Side-chain changes in a nanobody against ClpS

A helix-borne phenylalanine marks this site on ClpS, the bacterial adaptor of the ATP-dependent Clp protease. Around it lie a polar loop and helical residues that mix hydrocarbon with charge. The binder is a 123-residue nanobody. All structures and binding effects here are computed rather than measured.

Target sequence: MSSHTIEKPRTGPPGGGLGGQWRVIVRNDDHNTFDGVAHALARYIPGINVDRGLQFADQIHRCGLAIVWSGHQEAAELYWDQLHGAGLTMAPLEQG

Starting nanobody: EVQLVESGGGLVQPGGSLTLSCAASGFTVRTNIMAWYRQAPGKKRELVAYIIGEDLTMYMDSVKGRFTISRDNAKNSVYLQMNSLRAEDTAVYYCAKAQLRIGDIDADEYAYWGQGTLVTVSS

Backbone model:
């Protein structure tokens, strides 16, 4: 597990402060590969292809985590479960 | 069959430049993580740089600003432009089809390697 954890603000259209979209967050770990992360994201998260998945894997490596999707709670729960089942290390779902 | 053939190494003075080339076959460089590693005599092999996707690159701190990794997808090739060379850069340089771990990018147990090309920087 990487010991380097960074809490970075999202860029682009973020959810609001209090109350908002639910965020699906993947954290760094000591066993997943860039390719493994990229293919899991591309398989389960709408709008992510393998190239974008590799960018997320690099962000996870550099920053300790990445927000890979945000939106309504039901979809966030589904994606969280799917990525967790694929072997990715997930932060708890959080609103915001 | 995966094959990686490095070329472009040689003897160069400090402050000089070299361009290393890596011709890949058996896979497509566009869809893979490509990396350069180096190994100085008696030392552990170390990651120098990698390239992911279109433009995502990373460099070890000691070469940042001096080295540039790039690729030419049409030629299925990867390059390492090395500028402002120092004696400490003397090593055998290896091109690799890398399987980088998100937690430990220096781990090399899954990489496919070329045979290497020697770079000597001598005063």
């Amino acid at each position: 597990m990487s010991s380097h954890t960074i809490e970075k603000p999202r860029t682009g259209p973020p959810g609001g402060g209090l109350g908002g979209q639910w965020r699906v967050i993947v954290r760094n770990d000591d066993h997943n590969t860039f390719d493994g992360v990229a293919h899991a994201l591309a398989r389960y998260i709408p709008g992510i292809n393998v190239d974008r998945g590799l960018q997320f894997a690099d962000q996870i490596h550099r920053c300790g985590l990445a927000i890979v999707w945000s939106g309504h709670q039901e979809a966030a729960e589904l994606y969280w479960d799917q990525l967790h089942g694929a072997g990715l290390t997930m932060a708890p779902l959080e609103q915001g | 069959e995966v094959q990686l053939v490095e070329s472009g190494g040689g003897l160069v003075q400090p402050g000089g430049s070299l361009t290393l080339s890596c011709a890949a076959s058996g896979f497509t460089v566009r869809t893979n993580i490509m990396a350069w590693y180096r190994q100085a005599p008696g030392k552990k092999r170390e990651l120098v740089a990698y390239i992911i996707g279109e433009d995502l690159t990373m460099y070890m701190d000691s070469v940042k600003g001096r080295f540039t990794i790039s690729r030419d997808n049409a030629k299925n090739s990867v390059y390492l432009q090395m500028n402002s060379l120092r004696a400490e850069d003397t090593a055998v340089y290896y091109c690799a089809k890398a399987q980088l771990r998100i937690g430990d990018i220096d781990a090399d147990e899954y990489a496919y390697w070329g045979q290497g090309t020697l770079v000597t920087v001598s005063s």

Numbering is sequential along each chain, with no antibody scheme. At the start, that phenylalanine, target F34, touches binder I33 in CDR1, I52 in CDR2, and L100, I102 and I105 in CDR3. Each round makes one change to the binder and is compared with the best design so far. Only improvements carry forward.

In round 1, I105S weakens the predicted interaction. The isoleucine rests against target F34 and H61, whereas the serine variant cannot be placed reliably. A small polar side chain probably leaves both rings less covered.

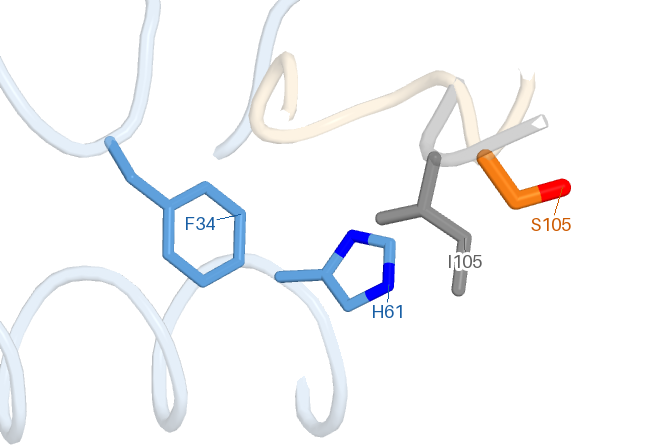
I105S beside target F34 and H61, with the old side chain gray, the new one orange and target residues blue. Only one of the repeated predictions is pictured each time, with dashes for its possible hydrogen bonds; the text follows the consensus of the predictions, so the two can differ.

In round 2, I102H is expected to weaken binding greatly. The isoleucine fits among target N28, D29, N32, F34 and V37, and its backbone hydrogen-bonds to N28, N32 and H61. Histidine yields no dependable pose, perhaps because its flat polar ring fits this pocket poorly.

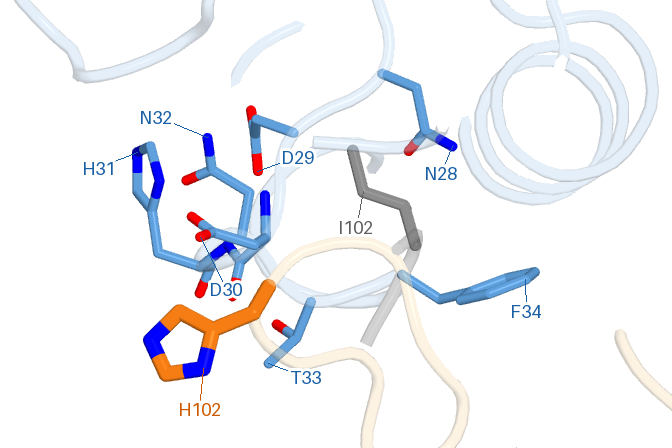
I102H laid onto the earlier design's pose, with target N28 through F34.

Round 3 tests I102N, which falls far below the best design so far in predicted binding. Its placement is also uncertain. Asparagine is close to isoleucine in size, which suggests that the space beside target F34 and V37 needs hydrocarbon as well as bulk.

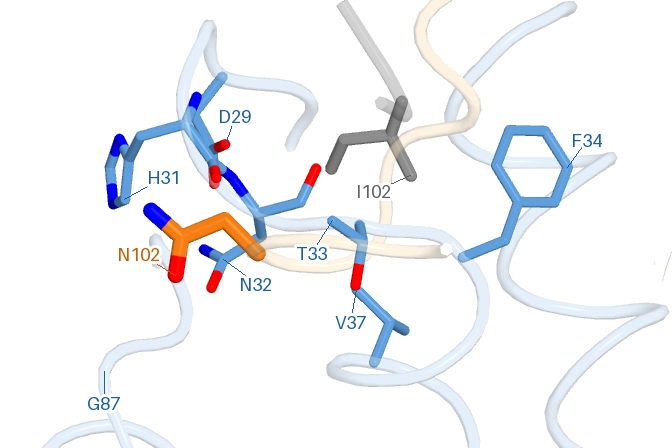
I102N laid onto the earlier design's pose, near target D29, N32, F34 and V37.

Given I33Y in round 4, the nanobody is predicted to bind far worse. The isoleucine contacts target F34 and L54, and no trustworthy arrangement emerges with tyrosine. The larger ring may crowd this hydrophobic patch.

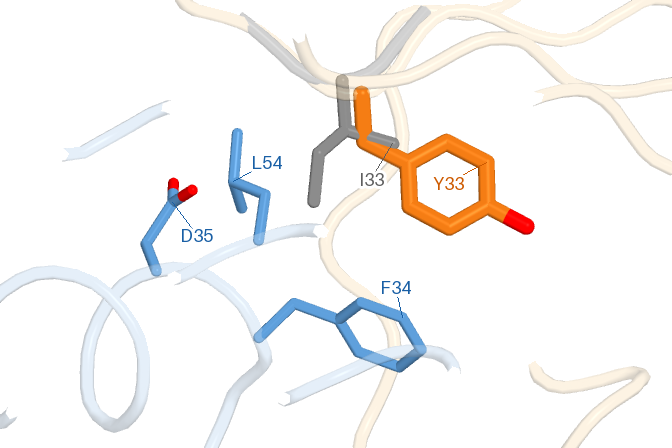
I33Y with target F34, D35 and L54.

In round 5, I52L makes the modelled interaction stronger and is kept. Both isomers lie against target F34 and L54, so the contacts alone do not explain the gain. Leucine branches farther from the backbone and may settle there more comfortably.

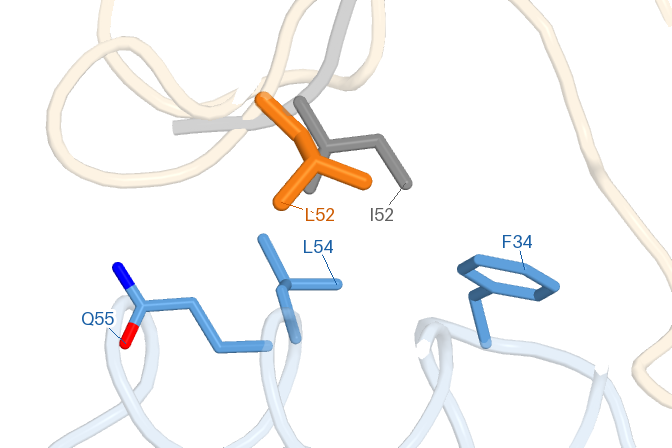
I52L with target F34, L54 and Q55.

In round 6, G53H is expected to weaken binding sharply. This CDR2 glycine only grazes target D51 and L54. Histidine presses against D51 and hydrogen-bonds to it, but binder I33 loses contact with target L54. The added bulk seems to cost more in neighboring packing than the bond returns.

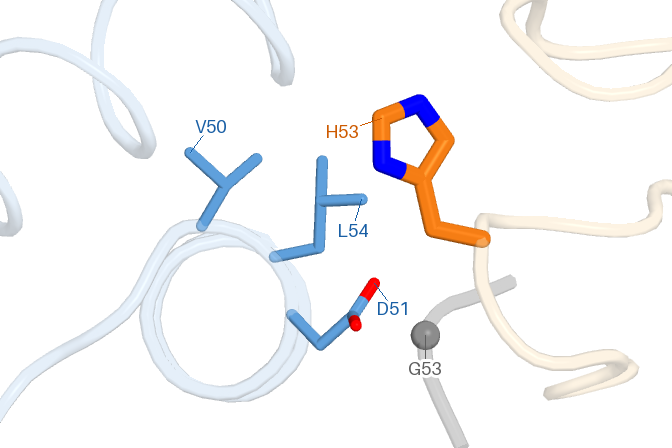
G53H with target V50, D51 and L54.

Round 7 tests M58S, which outperforms the best design so far in predicted binding and carries forward. Neither residue at this CDR2 position keeps a consistent contact with the target, leaving the improvement unexplained.

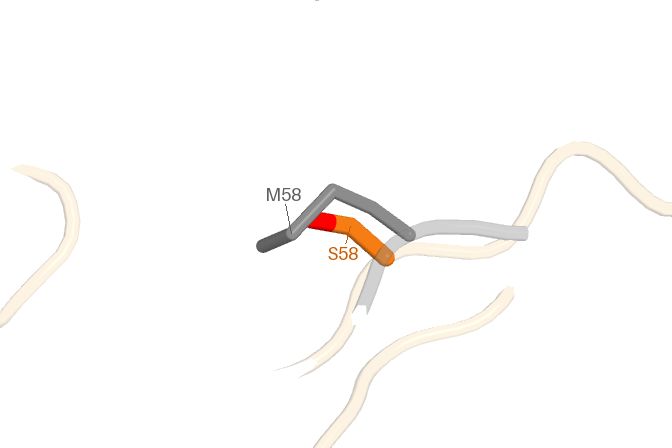
M58S, with no target residue near enough to draw.

Given E54R in round 8, the nanobody is predicted to bind worse. The CDR2 glutamate sits against target D51 despite their shared negative charge. Arginine hardly reaches D51, and binder R30 loses its salt bridge to that residue, although binder Y50 gains contact with target F34. Reversing the charge apparently disrupts an existing ion pair without supplying another.

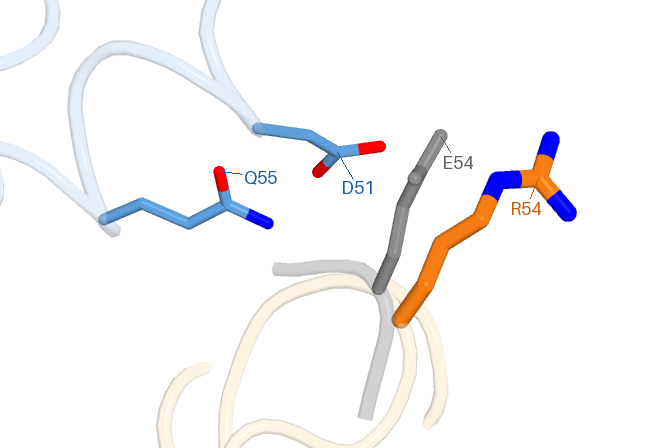
E54R with target D51 and Q55.

In round 9, L100R makes the computed interaction much weaker. The leucine covers target F34, and their backbones share a hydrogen bond. The arginine variant has no reliable pose, plausibly because its charged group is costly to bury in this hydrophobic cluster.

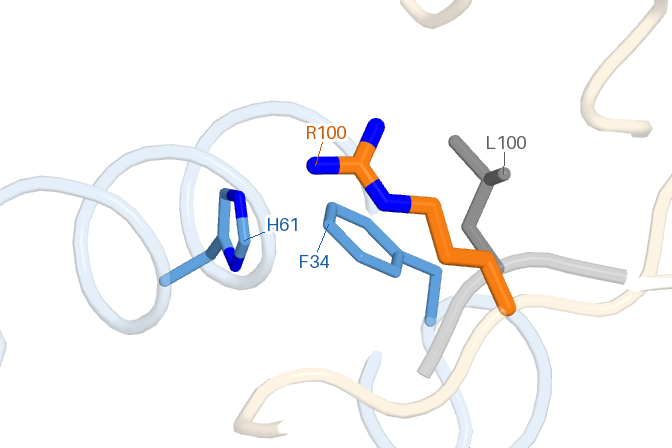
L100R with target F34 and H61.

In round 10, I102L is expected to leave binding about the same, so isoleucine stays. Leucine retains most pocket contacts and reaches target A57 and I60, but gives up packing against D29 and the backbone bond to N28. Elsewhere, binder Y50 meets target F34 and binder E54 leaves target D51. The pocket appears to accept either branched hydrocarbon.

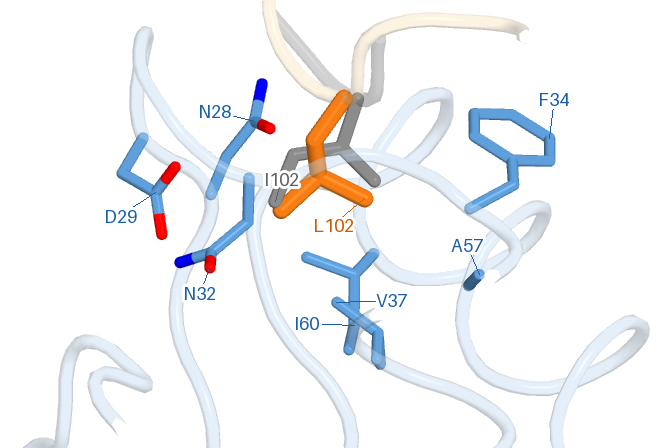
I102L with target N28, D29, N32, F34, V37, A57 and I60.

Round 11 tests the reversal L52I, which underperforms in predicted binding. In the current design, leucine touches target Q55 as well as F34 and L54. Isoleucine misses Q55, and binder E54 no longer rests on target D51. This agrees with round 5 and suggests that leucine's shape covers more of the helix.

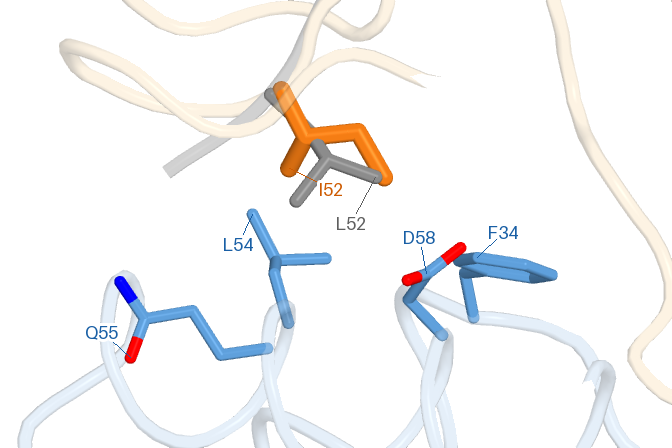
L52I with target F34, L54, Q55 and D58.

Given L56R in round 12, the nanobody is expected to bind less well. The CDR2 leucine lies across target Q55 and D58. Arginine forms a salt bridge with D58 but leaves Q55 and approaches the positive target R62. Binder L52 gains contact with D58, while binder E54 loses its packing on target D51. Repulsion and lost packing may outweigh the new ion pair.

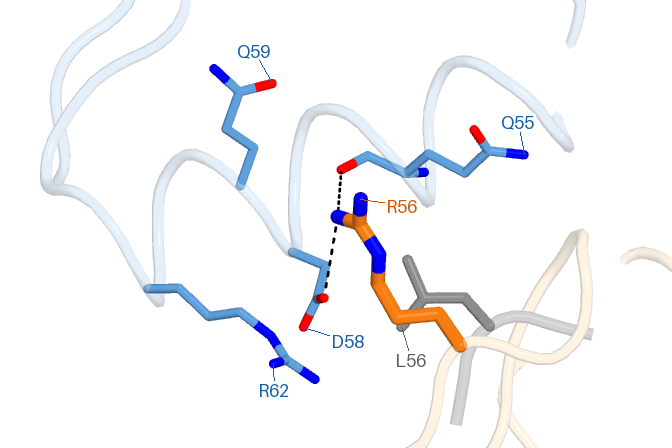
L56R with target Q55, D58, Q59 and R62.

In round 13, R30G makes the modelled interaction weaker. The CDR1 arginine pairs with target D51, whereas glycine makes no lasting contact. Binder E54 also slips off D51, and a new contact between binder Y50 and target F34 apparently cannot replace the salt bridge.

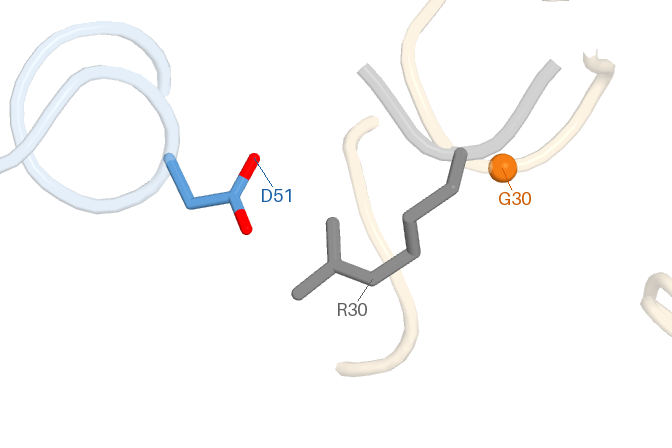
R30G with target D51.

In round 14, G53S is expected to weaken binding. Glycine skims target D51 and L54, and serine skims only D51. Binder I33 gains contact with target D35, but the salt bridge from binder R30 to D51 disappears. Together with the histidine result, this suggests that even a small side chain here disturbs its neighbors.

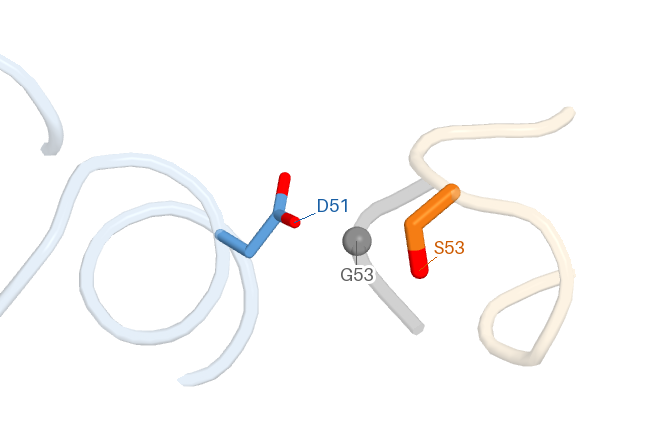
G53S with target D51.

Round 15 tests R30N, which trails the best design so far in predicted binding. Asparagine makes no stable target contact, and binder Y50 and E54 shift as they do with R30G. Polarity alone seems insufficient, since holding target D51 probably takes arginine's length and charge.

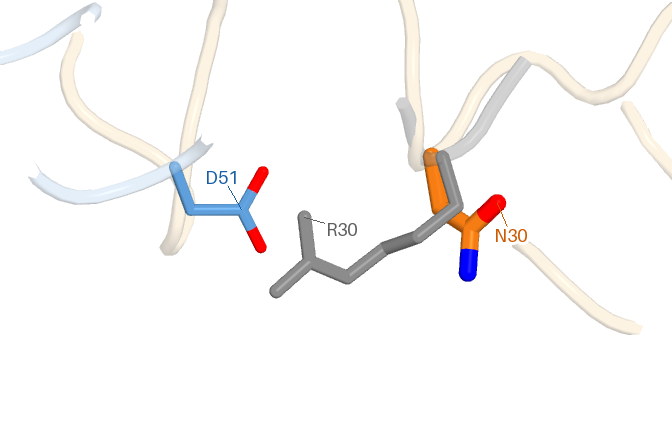
R30N with target D51.

Given I105D in round 16, the nanobody is predicted to bind worse. Aspartate trades packing against target F34 and H61 for a hydrogen bond to H61. Binder Y50 gains contacts with target F34 and D58, and binder R101 with target H31. However, backbone hydrogen bonds are lost from binder I102 to target N28 and H61, and from binder G103 to target D29. The hydrophobic side chain, absent here as with serine, may help seat CDR3.

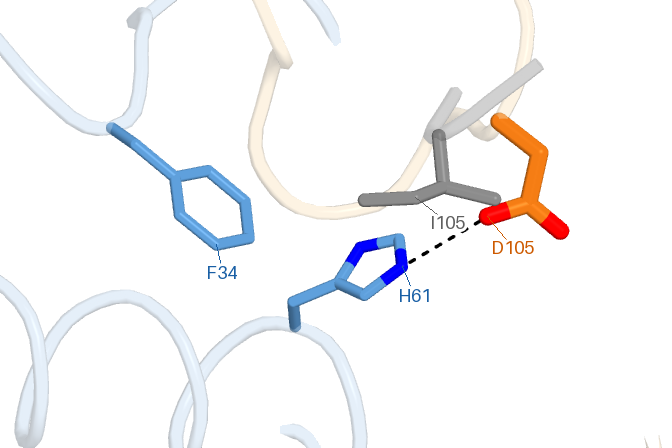
I105D with target F34 and H61.

In round 17, L100W makes the computed interaction stronger and is kept. Tryptophan preserves both the packing and the backbone bond with target F34, and its broad ring may cover that residue more fully. Hydrogen bonds appear from the binder E54 backbone to target Q55 and from binder S58 to target R62. Binder L56 loses contact with target D58, and binder I102 its bond to target N28, so the gain may reflect a wider adjustment.

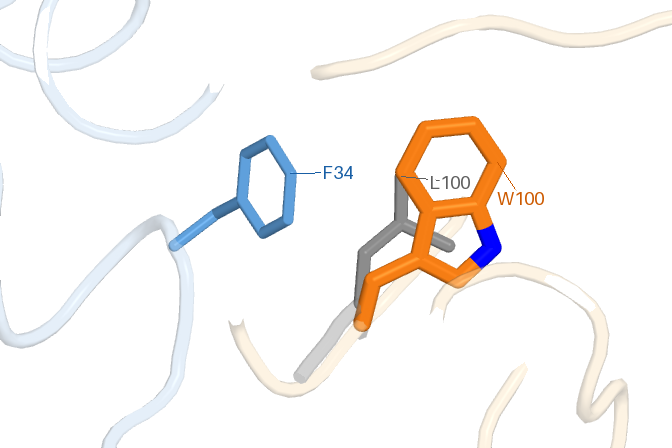
L100W with target F34.

In round 18, Y50A is expected to weaken binding severely. The CDR2 tyrosine leans on target D58 and hydrogen-bonds to both D58 and R62. The alanine variant cannot be positioned with confidence, probably because a methyl group replaces neither the ring nor its hydroxyl.

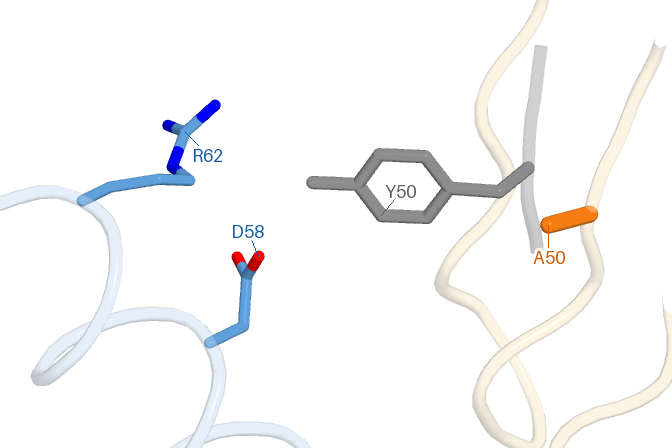
Y50A with target D58 and R62.

The best design overall is the round 17 variant, which carries I52L, M58S and L100W. Its predicted binding is far better than that of the start, and its interface is modelled with confidence.

Final nanobody: EVQLVESGGGLVQPGGSLTLSCAASGFTVRTNIMAWYRQAPGKKRELVAYILGEDLTSYMDSVKGRFTISRDNAKNSVYLQMNSLRAEDTAVYYCAKAQWRIGDIDADEYAYWGQGTLVTVSS

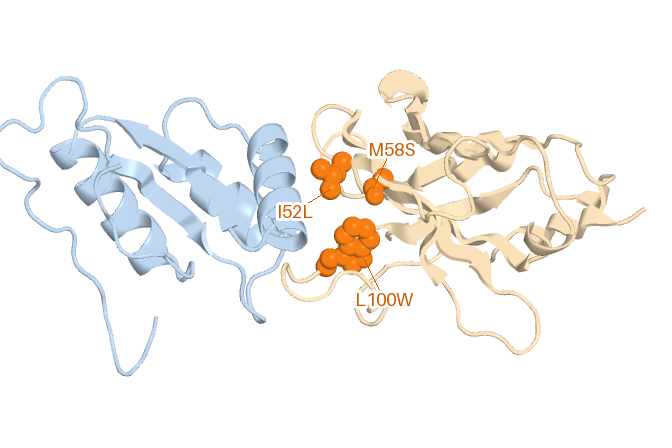
The final complex, with the target pale blue, the binder pale orange and side chains that differ from the start as orange spheres.

The predictions favor a binder that surrounds target F34 with well-fitted hydrophobic side chains: isoleucine at 33 and 105, leucine at 52, tryptophan at 100, and isoleucine or leucine at 102. Backbone hydrogen bonds from CDR3 to target D29, N32, F34 and H61 accompany this cluster. Around it, they favor binder Y50 bonding to target D58 and R62, binder R30 pairing with target D51, and binder L56 resting on target Q55. Serine is preferred to methionine at binder position 58, for reasons that remain unclear.

The predictions disfavor polar or charged replacements at binder positions 100, 102 and 105, tyrosine's bulk at 33, added side chains at G53, and shortening of R30 or Y50. They also disfavor arginine at 54 or 56, even though an acidic target residue lies beside each.